# Mutating a minibinder against a branched-chain amino acid aminotransferase

The target, from the branched-chain amino acid aminotransferase of *Bacillus weihaiensis*: MNEVFVPLMKEQKVRELGKNEAAYVKELEISIDHVQIVEDISSRFQEAYLERSHKETDETIAIERATFLKEKIQYFKNNMSEFLYIESKWFEVLGIESISLEVDDVFGTYEIMGGLFLKKKQGDKMREFLNAHLLDLDKKYNLMFNDKDGLWDLNLTLDAVKDFSDEHSIGEVLSTVYQLVFNLVEFVEK

The starting minibinder, 64 residues long: MTFEELLAEMEADGFDAENFREVYGDDDGSDEDDPLAYRRMVYDAAAMMRDLKRRNWHRYGLRR

Modelled complex:
Amino acid sequence: MNEVFVPLMKEQKVRELGKNEAAYVKELEISIDHVQIVEDISSRFQEAYLERSHKETDETIAIERATFLKEKIQYFKNNMSEFLYIESKWFEVLGIESISLEVDDVFGTYEIMGGLFLKKKQGDKMREFLNAHLLDLDKKYNLMFNDKDGLWDLNLTLDAVKDFSDEHSIGEVLSTVYQLVFNLVEFVEK
Amino acid sequence: MTFEELLAEMEADGFDAENFREVYGDDDGSDEDDPLAYRRMVYDAAAMMRDLKRRNWHRYGLRR
């Protein structure tokens, strides 16, 4: 994580860090005197690639501009046939290439999917973290190793994330998910 | 589709079916006392496979 995060933070001239990102950098003895610690880092994702597609046909509906990040997450509850595919350079810090966002049309919950580049043997620590940090719902995540890709495929139910609200924008949701996964990766890599 | 057929599709896509059973147990949703468990399982599998397909599409340029 530090081999990617610190260089990218410097390259992008980051002025805002999440609480746990700042703590991580301080443990590396890197100065952040001019960085503001914020709860919402959604401004970071203005460069994200945003692709709305059809679940059933896989056809691309639109490649969205960054202004789509201001849309409430409820867009997908009103358009359950769609999913949003997201890429960001910041996902490299987490060991993720991309995430997908949609609504479960059976239960009406907001779902995030992604592949994490973590070792198969680290699965118990990943489950320990998620079980401790998510609300105790019947369904809160599914975590499955994919032997072809060498990745952990994670389905995360956003309704189980303590800071999540369906009144949040897509950008605010990205901020919440990024920070949760940042903490997961830090926990597992210790 | 049967539970075993679903698992076979997931294994063909590289997913670890044993891990999937750990989440949902050996009960494939045929138990009438929890009919929603099977629908949860089917959605999770479909969502994972959808994300994998789109990720691979972009990784390998299969949409070109």
């Amino acid at each position: 994580m530090n081999e990617v995060f610190v260089p990218l933070m410097k390259e992008q001239k980051v002025r805002e860090l999440g609480k746990n990102e700042a703590a991580y950098v301080k443990e590396l003895e890197i100065s952040i005197d001019h960085v503001q610690i914020v709860e919402d880092i959604s401004s970071r994702f203005q460069e994200a690639y945003l692709e709305r597609s059809h679940k059933e046909t896989d056809e691309t509906i639109a490649i969205e501009r960054a202004t789509f990040l201001k849309e409430k997450i409820q867009y997908f509850k009103n358009n359950m046939s769609e999913f949003l595919y997201i890429e960001s350079k910041w996902f490299e810090v987490l060991g993720i290439e991309s995430i997908s966002l949609e609504v479960d049309d059976v239960f009406g919950t907001y779902e995030i999917m992604g592949g994490l580049f973590l070792k198969k043997k680290q699965g118990d620590k990943m489950r320990e973290f998620l079980n401790a940090h998510l609300l105790d719902l019947d369904k809160k995540y599914n975590l499955m190793f994919n032997d072809k890709d060498g990745l952990w495929d994670l389905n995360l139910t956003l309704d189980a994330v303590k800071d999540f609200s369906d009144e949040h924008s897509i950008g605010e949701v990205l901020s919440t998910v990024y920070q949760l996964v940042f903490n997961l990766v830090e926990f597992v890599e210790k | 589709m049967t539970f075993e057929e679903l698992l076979a599709e997931m294994e063909a896509d590289g997913f670890d079916a044993e891990n999937f059973r750990e989440v949902y147990g050996d009960d494939d949703g045929s138990d009438e006392d929890d009919p929603l468990a099977y629908r949860r399982m089917v959605y999770d599998a479909a969502a994972m496979m959808r994300d994998l397909k789109r990720r691979n599409w972009h990784r390998y340029g299969l949409r070109r």

The site lay across the target's strands and adjoining loops. It mixed nonpolar and aromatic side chains (Phe83, Tyr85, Met113, Met144) with acids (Glu51, Glu102, Asp149, Asp153) and a few lysines. The binder met it mainly with its third helix, helped by its second helix and nearby loops.

Every structure and binding outcome here was computed, and none was measured. A script chose the mutations, making each variant from the best design so far, called the baseline.

## R54H

With R54H, the binder was predicted to hold the target about as firmly. Arg54, on the binder's third helix, had formed a salt bridge with target Glu51 and hydrogen bonds to Ser53, Thr60 and the Asp58 backbone. Histidine hydrogen-bonded to Glu51 and Asp58 and still rested against target Phe83 and Tyr85, which may have been compensation enough. The mutation was not kept.

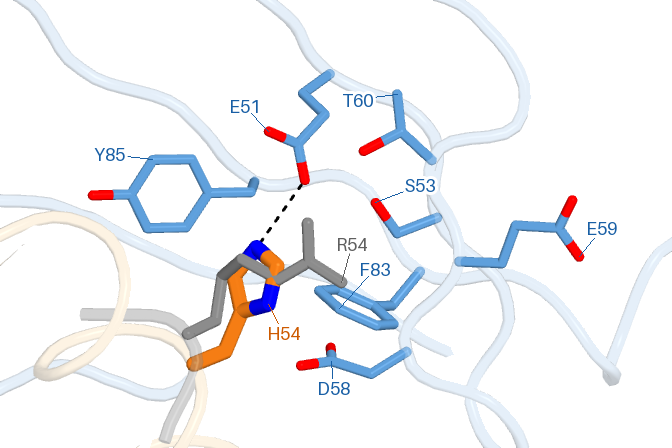
R54H near target Glu51, Asp58, Phe83 and Tyr85, with the old side chain gray, the new one orange and target residues blue. Throughout, dashed lines are the polar contacts of just the one model drawn; the text follows the consensus of the predictions, so the two can differ.

## G14Y and R54H

The predicted change in binding for G14Y with R54H was a large decrease. The binder could not be placed reliably, leaving no new contacts to read. Since R54H alone had been tolerated, suspicion fell on G14Y or the combination. The binder's loop residue Gly14 had shared a backbone hydrogen bond with target Asp147, and glycine may have allowed a bend that tyrosine resisted.

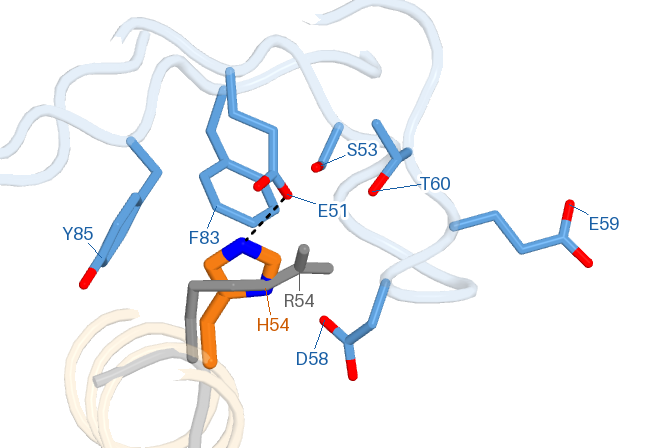
R54H among target Glu51, Ser53, Asp58, Phe83 and Tyr85.

## R50L and R54Q

Compared with the baseline, R50L with R54Q was predicted to reduce affinity sharply. No trustworthy bound arrangement emerged. The binder's Arg50 and Arg54, a helical turn apart, had paired with target Glu102 and Glu51 respectively. Removing their positive charges beside an acidic surface was a plausible cause, though neither mutation was tested alone.

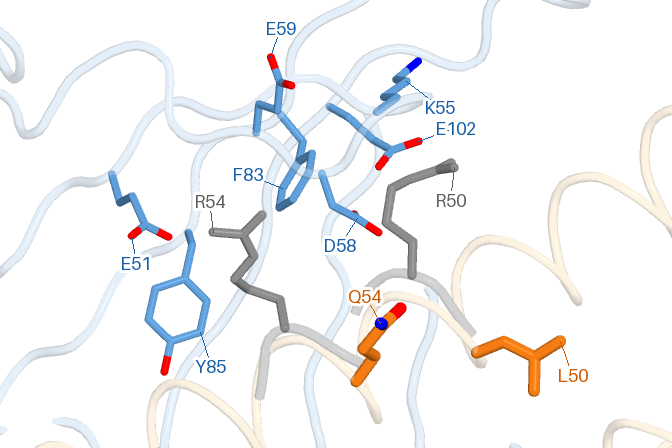
R50L and R54Q laid onto the earlier design's pose, near target Glu51, Lys55, Phe83 and Glu102.

## M48Q and H58L

Under M48Q and H58L, predicted affinity went down. On the binder's third helix, Met48 had nestled against target Asn142, Met144, Asp153 and Asn155. The more polar glutamine touched Asp153 and hydrogen-bonded to Asn155 but gave up the rest. In the following loop, binder Leu58 kept histidine's packing against target Tyr49 and Tyr85 but lost its hydrogen bond to Glu51. Either loss could have contributed.

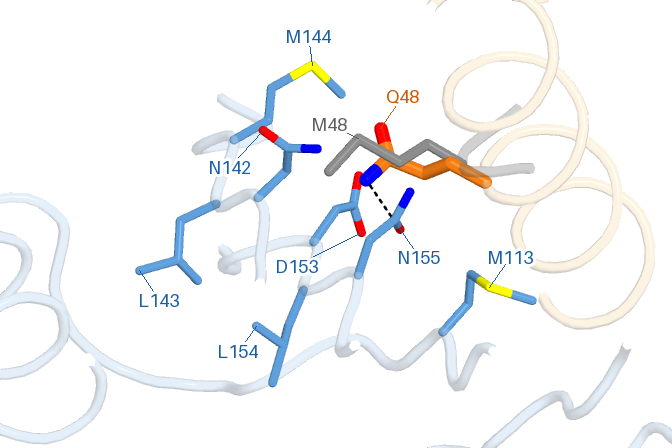
M48Q beside target Asn142, Met144, Asp153 and Asn155.

## A12D and D44Q

Swapped into the baseline, A12D and D44Q left predicted binding about the same. On the binder's third helix, Gln44 replaced aspartate's salt bridge to target Lys139 with simple packing, but it kept the hydrogen bonding to Asn155 and removed a negative charge near Glu111. On the first helix, binder Asp12 made a backbone hydrogen bond to target Lys148, which alanine had only grazed. Gains and losses may have cancelled, and neither mutation was kept.

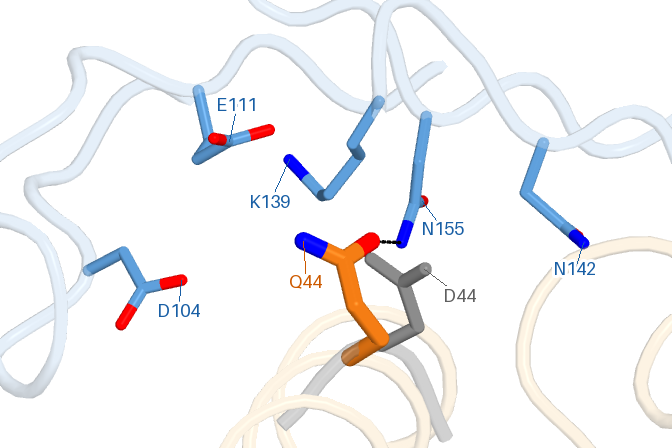
D44Q beside target Glu111, Lys139 and Asn155.

## D16Q and Y43S

With D16Q and Y43S, the binder was expected to grip the target about as firmly. Its loop residue 16 lost a salt bridge to target Lys120 and a backbone hydrogen bond to Phe145, but also shed an unfavorable charge near Asp147. On the third helix, binder Tyr43 had lain against target Glu102, Asp104 and Glu111, whereas serine hardly reached the surface. The contacts did not explain why that cost so little. The baseline stood.

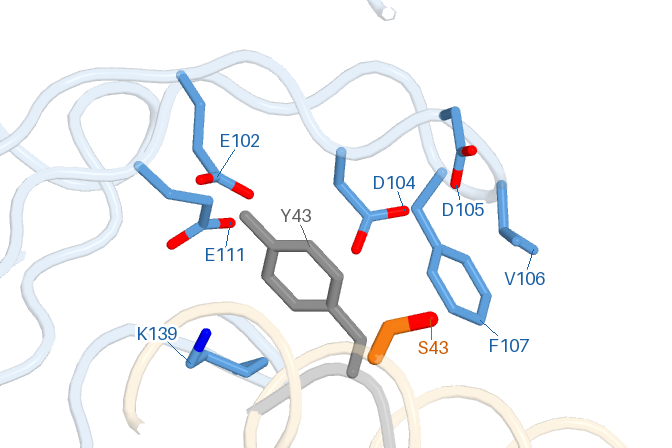
Y43S near target Glu102, Asp104, Val106 and Glu111.

## D16V

For D16V, the computed change in binding was negligible. Valine in the binder's loop leaned against target Asp147, giving up aspartate's links to Lys120 and Phe145. As with glutamine, relief from repulsion by Asp147 may have offset the lost attraction. The starting design remained the baseline.

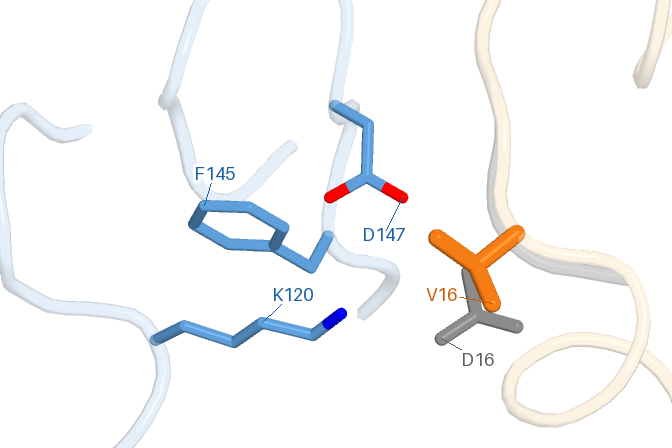
D16V beside target Lys120, Phe145 and Asp147.

## F15E

Relative to the baseline, F15E was predicted to enhance affinity. The binder's loop residue Phe15 had packed against target Asn146 and Asp153, while glutamate found no lasting partner, so its own contacts did not explain the gain.

Elsewhere, binder Asp13 and Gly14 lost their backbone hydrogen bonds to the target, while Val23 and Tyr24 on the second helix settled against target Met144 and Asn142 respectively. Removing the bulky ring may have let that helix sit better. F15E was carried forward.

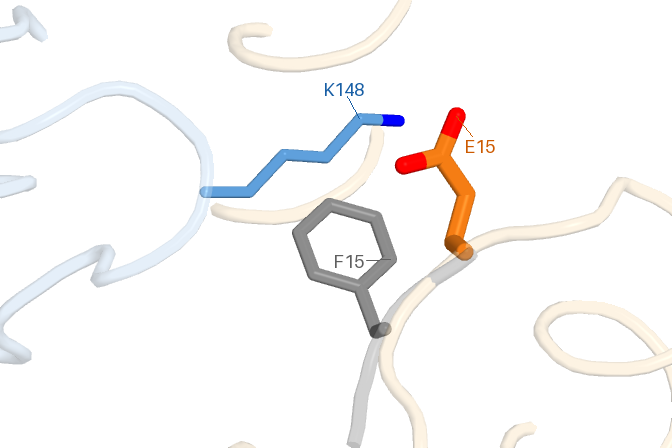
F15E near target Lys148, with the old binder laid onto the new pose.

## Y24K and R55N

Under Y24K and R55N, modelled affinity fell steeply, and the binder's position on the target became uncertain. Its Tyr24 had supplied the new packing against target Asn142, and its Arg55, on the third helix, had formed a salt bridge with target Asp153. Losing the ring, the salt bridge or both could have been responsible.

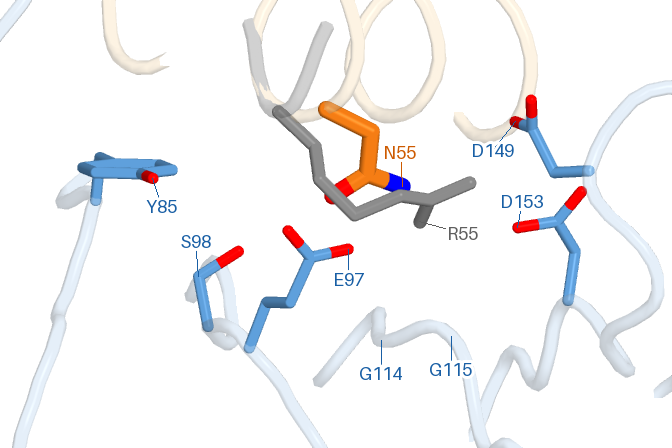
R55N laid onto the earlier design's pose, near target Glu97, Asp149 and Asp153.

## M10L and D51N

Introduced into the baseline, M10L and D51N boosted predicted binding. On the binder's third helix, Asp51 had hydrogen-bonded to target Ser100 and touched Met113, but its charge sat close to that of Asp153. Asparagine is similar in size, neutral, and able to donate hydrogen bonds. It stayed against Met113 and bonded to target Asn155 and the backbones of Gly114 and Leu154.

Position 10, on the binder's first helix, made no persistent target contact before or after. D51N was therefore the likelier contributor, although no variant separated them. Both joined F15E in the baseline.

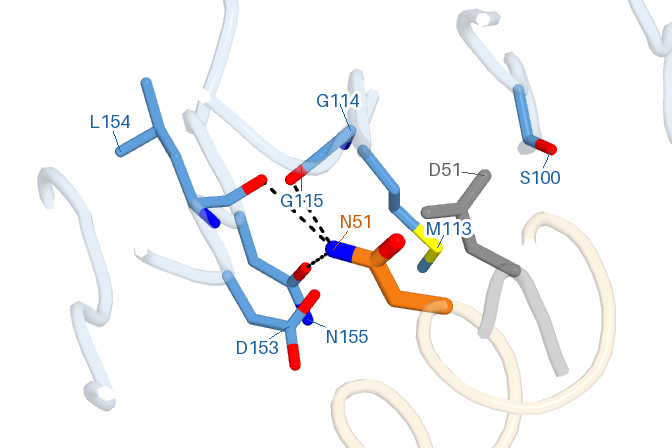
D51N among target Met113, Gly114, Asp153, Leu154 and Asn155.

## R54A

With R54A, the binder was predicted to hold the target far less firmly. In this baseline, binder Arg54 lay against target Phe83 and paired with Glu102, rather than Glu51 as at the start. Alanine touched Phe83 and Tyr85 but could form no salt bridge. The binder shifted, and its Asn19 lost contact with target Met144 and Phe145, suggesting that the arginine had helped position the whole interface.

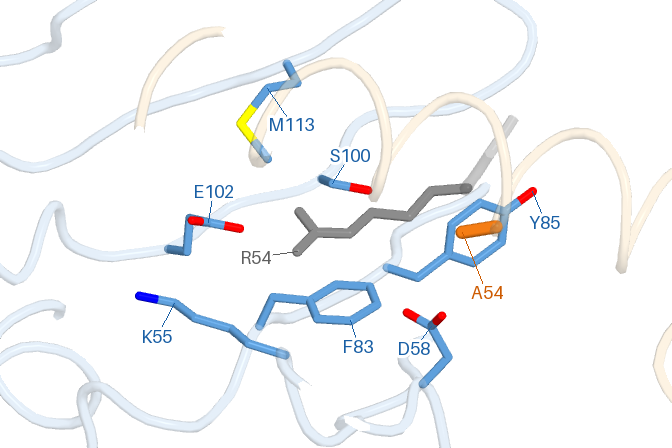
R54A near target Phe83, Tyr85 and Glu102.

## R55E

The predicted effect of R55E on binding was a large loss. Binder Arg55 had formed salt bridges with target Asp149 and Asp153 and packed against Leu151. Glutamate found a hydrogen bond to target Asn146 but put a negative charge beside Asp149, and the binder moved. Trading attraction for repulsion probably drove the result.

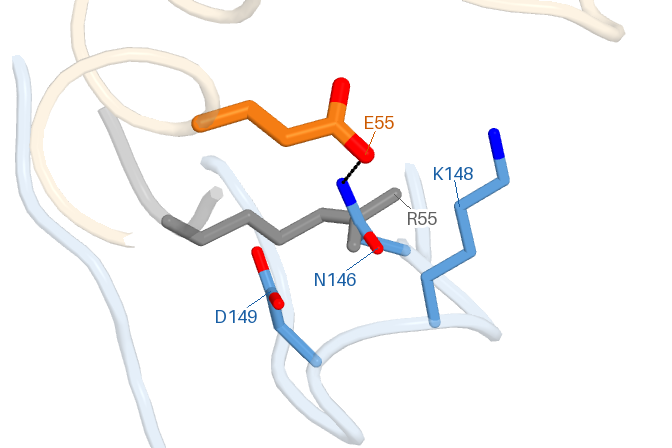
R55E near target Asn146, Lys148 and Asp149, with the old binder laid onto the new pose.

## D13M and D44E

Against the baseline, D13M with D44E was predicted to weaken affinity greatly. The modelled complex was too uncertain to interpret. Binder Asp13, on the first helix, had no stable target partner by this stage, while Asp44 paired with target Lys139 and touched Asn142. Glutamate's extra length may have fitted poorly despite the conserved charge, but an effect of D13M could not be excluded.

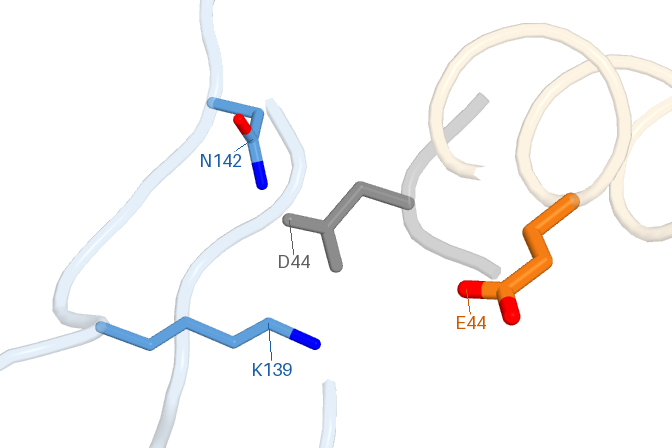
D44E laid onto the earlier design's pose, beside target Lys139 and Asn142.

## R54K

Under R54K, computed affinity dropped. Lysine kept the positive charge but paired with target Glu51 and Asp58 instead of Glu102. The binder shifted again, and its Asn19 let go of target Met144 and Phe145. The loss was smaller than with alanine, suggesting that charge helped but that arginine's reach and broad tip mattered too.

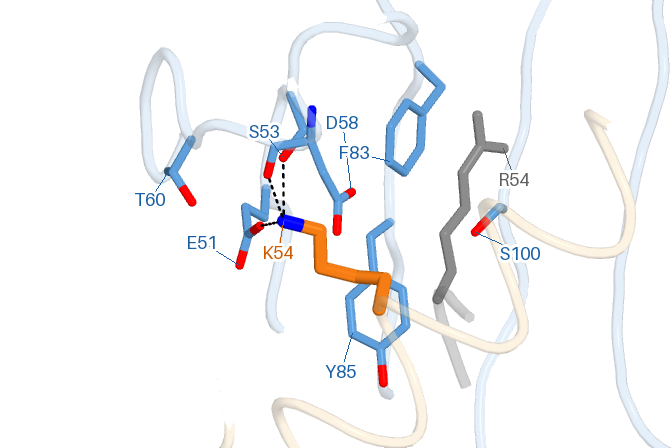
R54K among target Glu51, Ser53, Asp58, Phe83 and Tyr85.

## R54W

Placed in the baseline, R54W severely impaired predicted binding. Tryptophan hydrogen-bonded to target Glu51 and spread across Ser53, Asp58, Phe83 and Tyr85. However, the Glu102 salt bridge was gone, the binder moved, and its Val23 left target Met144. Added local packing apparently could not replace arginine's charge and geometry.

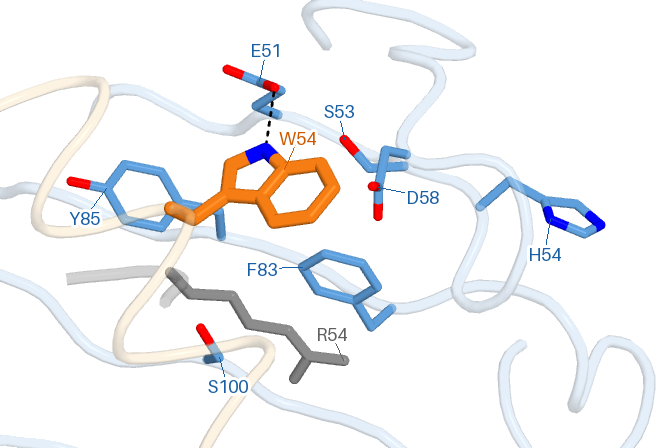
R54W among target Glu51, Ser53, Asp58, Phe83 and Tyr85.

## The resulting design

The best design carried M10L, F15E and D51N, and was predicted to bind far better than the start. In its confidently modelled interface, binder Glu15 had also acquired a salt bridge with target Lys148.

Its sequence: MTFEELLAELEADGEDAENFREVYGDDDGSDEDDPLAYRRMVYDAAAMMRNLKRRNWHRYGLRR

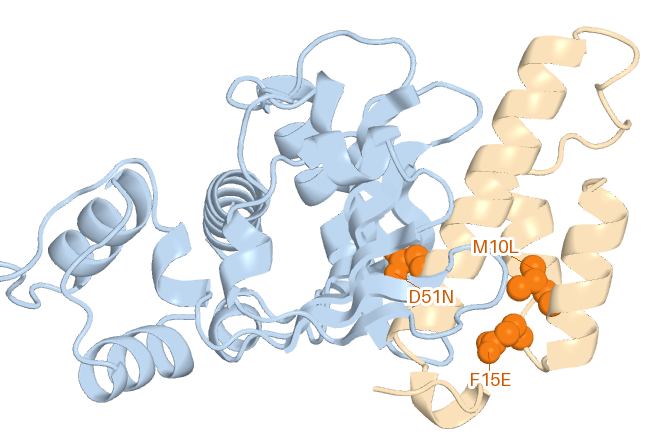
The final complex, with the target pale blue, the binder pale orange and the M10L, F15E and D51N side chains as orange spheres.

## What this target wants from a binder

The predictions favored a third helix that met the target's acids with arginines: binder Arg50 and Arg54 at target Glu102, and binder Arg55 at target Asp149 and Asp153. At binder position 51 they favored a neutral hydrogen-bond donor, tested only alongside Leu10. Methionine at 48 and a short acid at 44 also looked worth keeping, though that evidence came from paired mutations.

Outside that helix, the predictions preferred glutamate to phenylalanine at binder position 15, with glycine at 14 and the second helix's Phe20, Val23 and Tyr24 gathered around target Met144. Binder positions 12, 16 and 43 tolerated the changes tried.

The clearest things to avoid were reversing the charge at binder position 55 and replacing Arg54 once it had paired with target Glu102. Histidine was tolerated at 54 in the starting design, but alanine, lysine and tryptophan all lowered predicted binding in the improved one.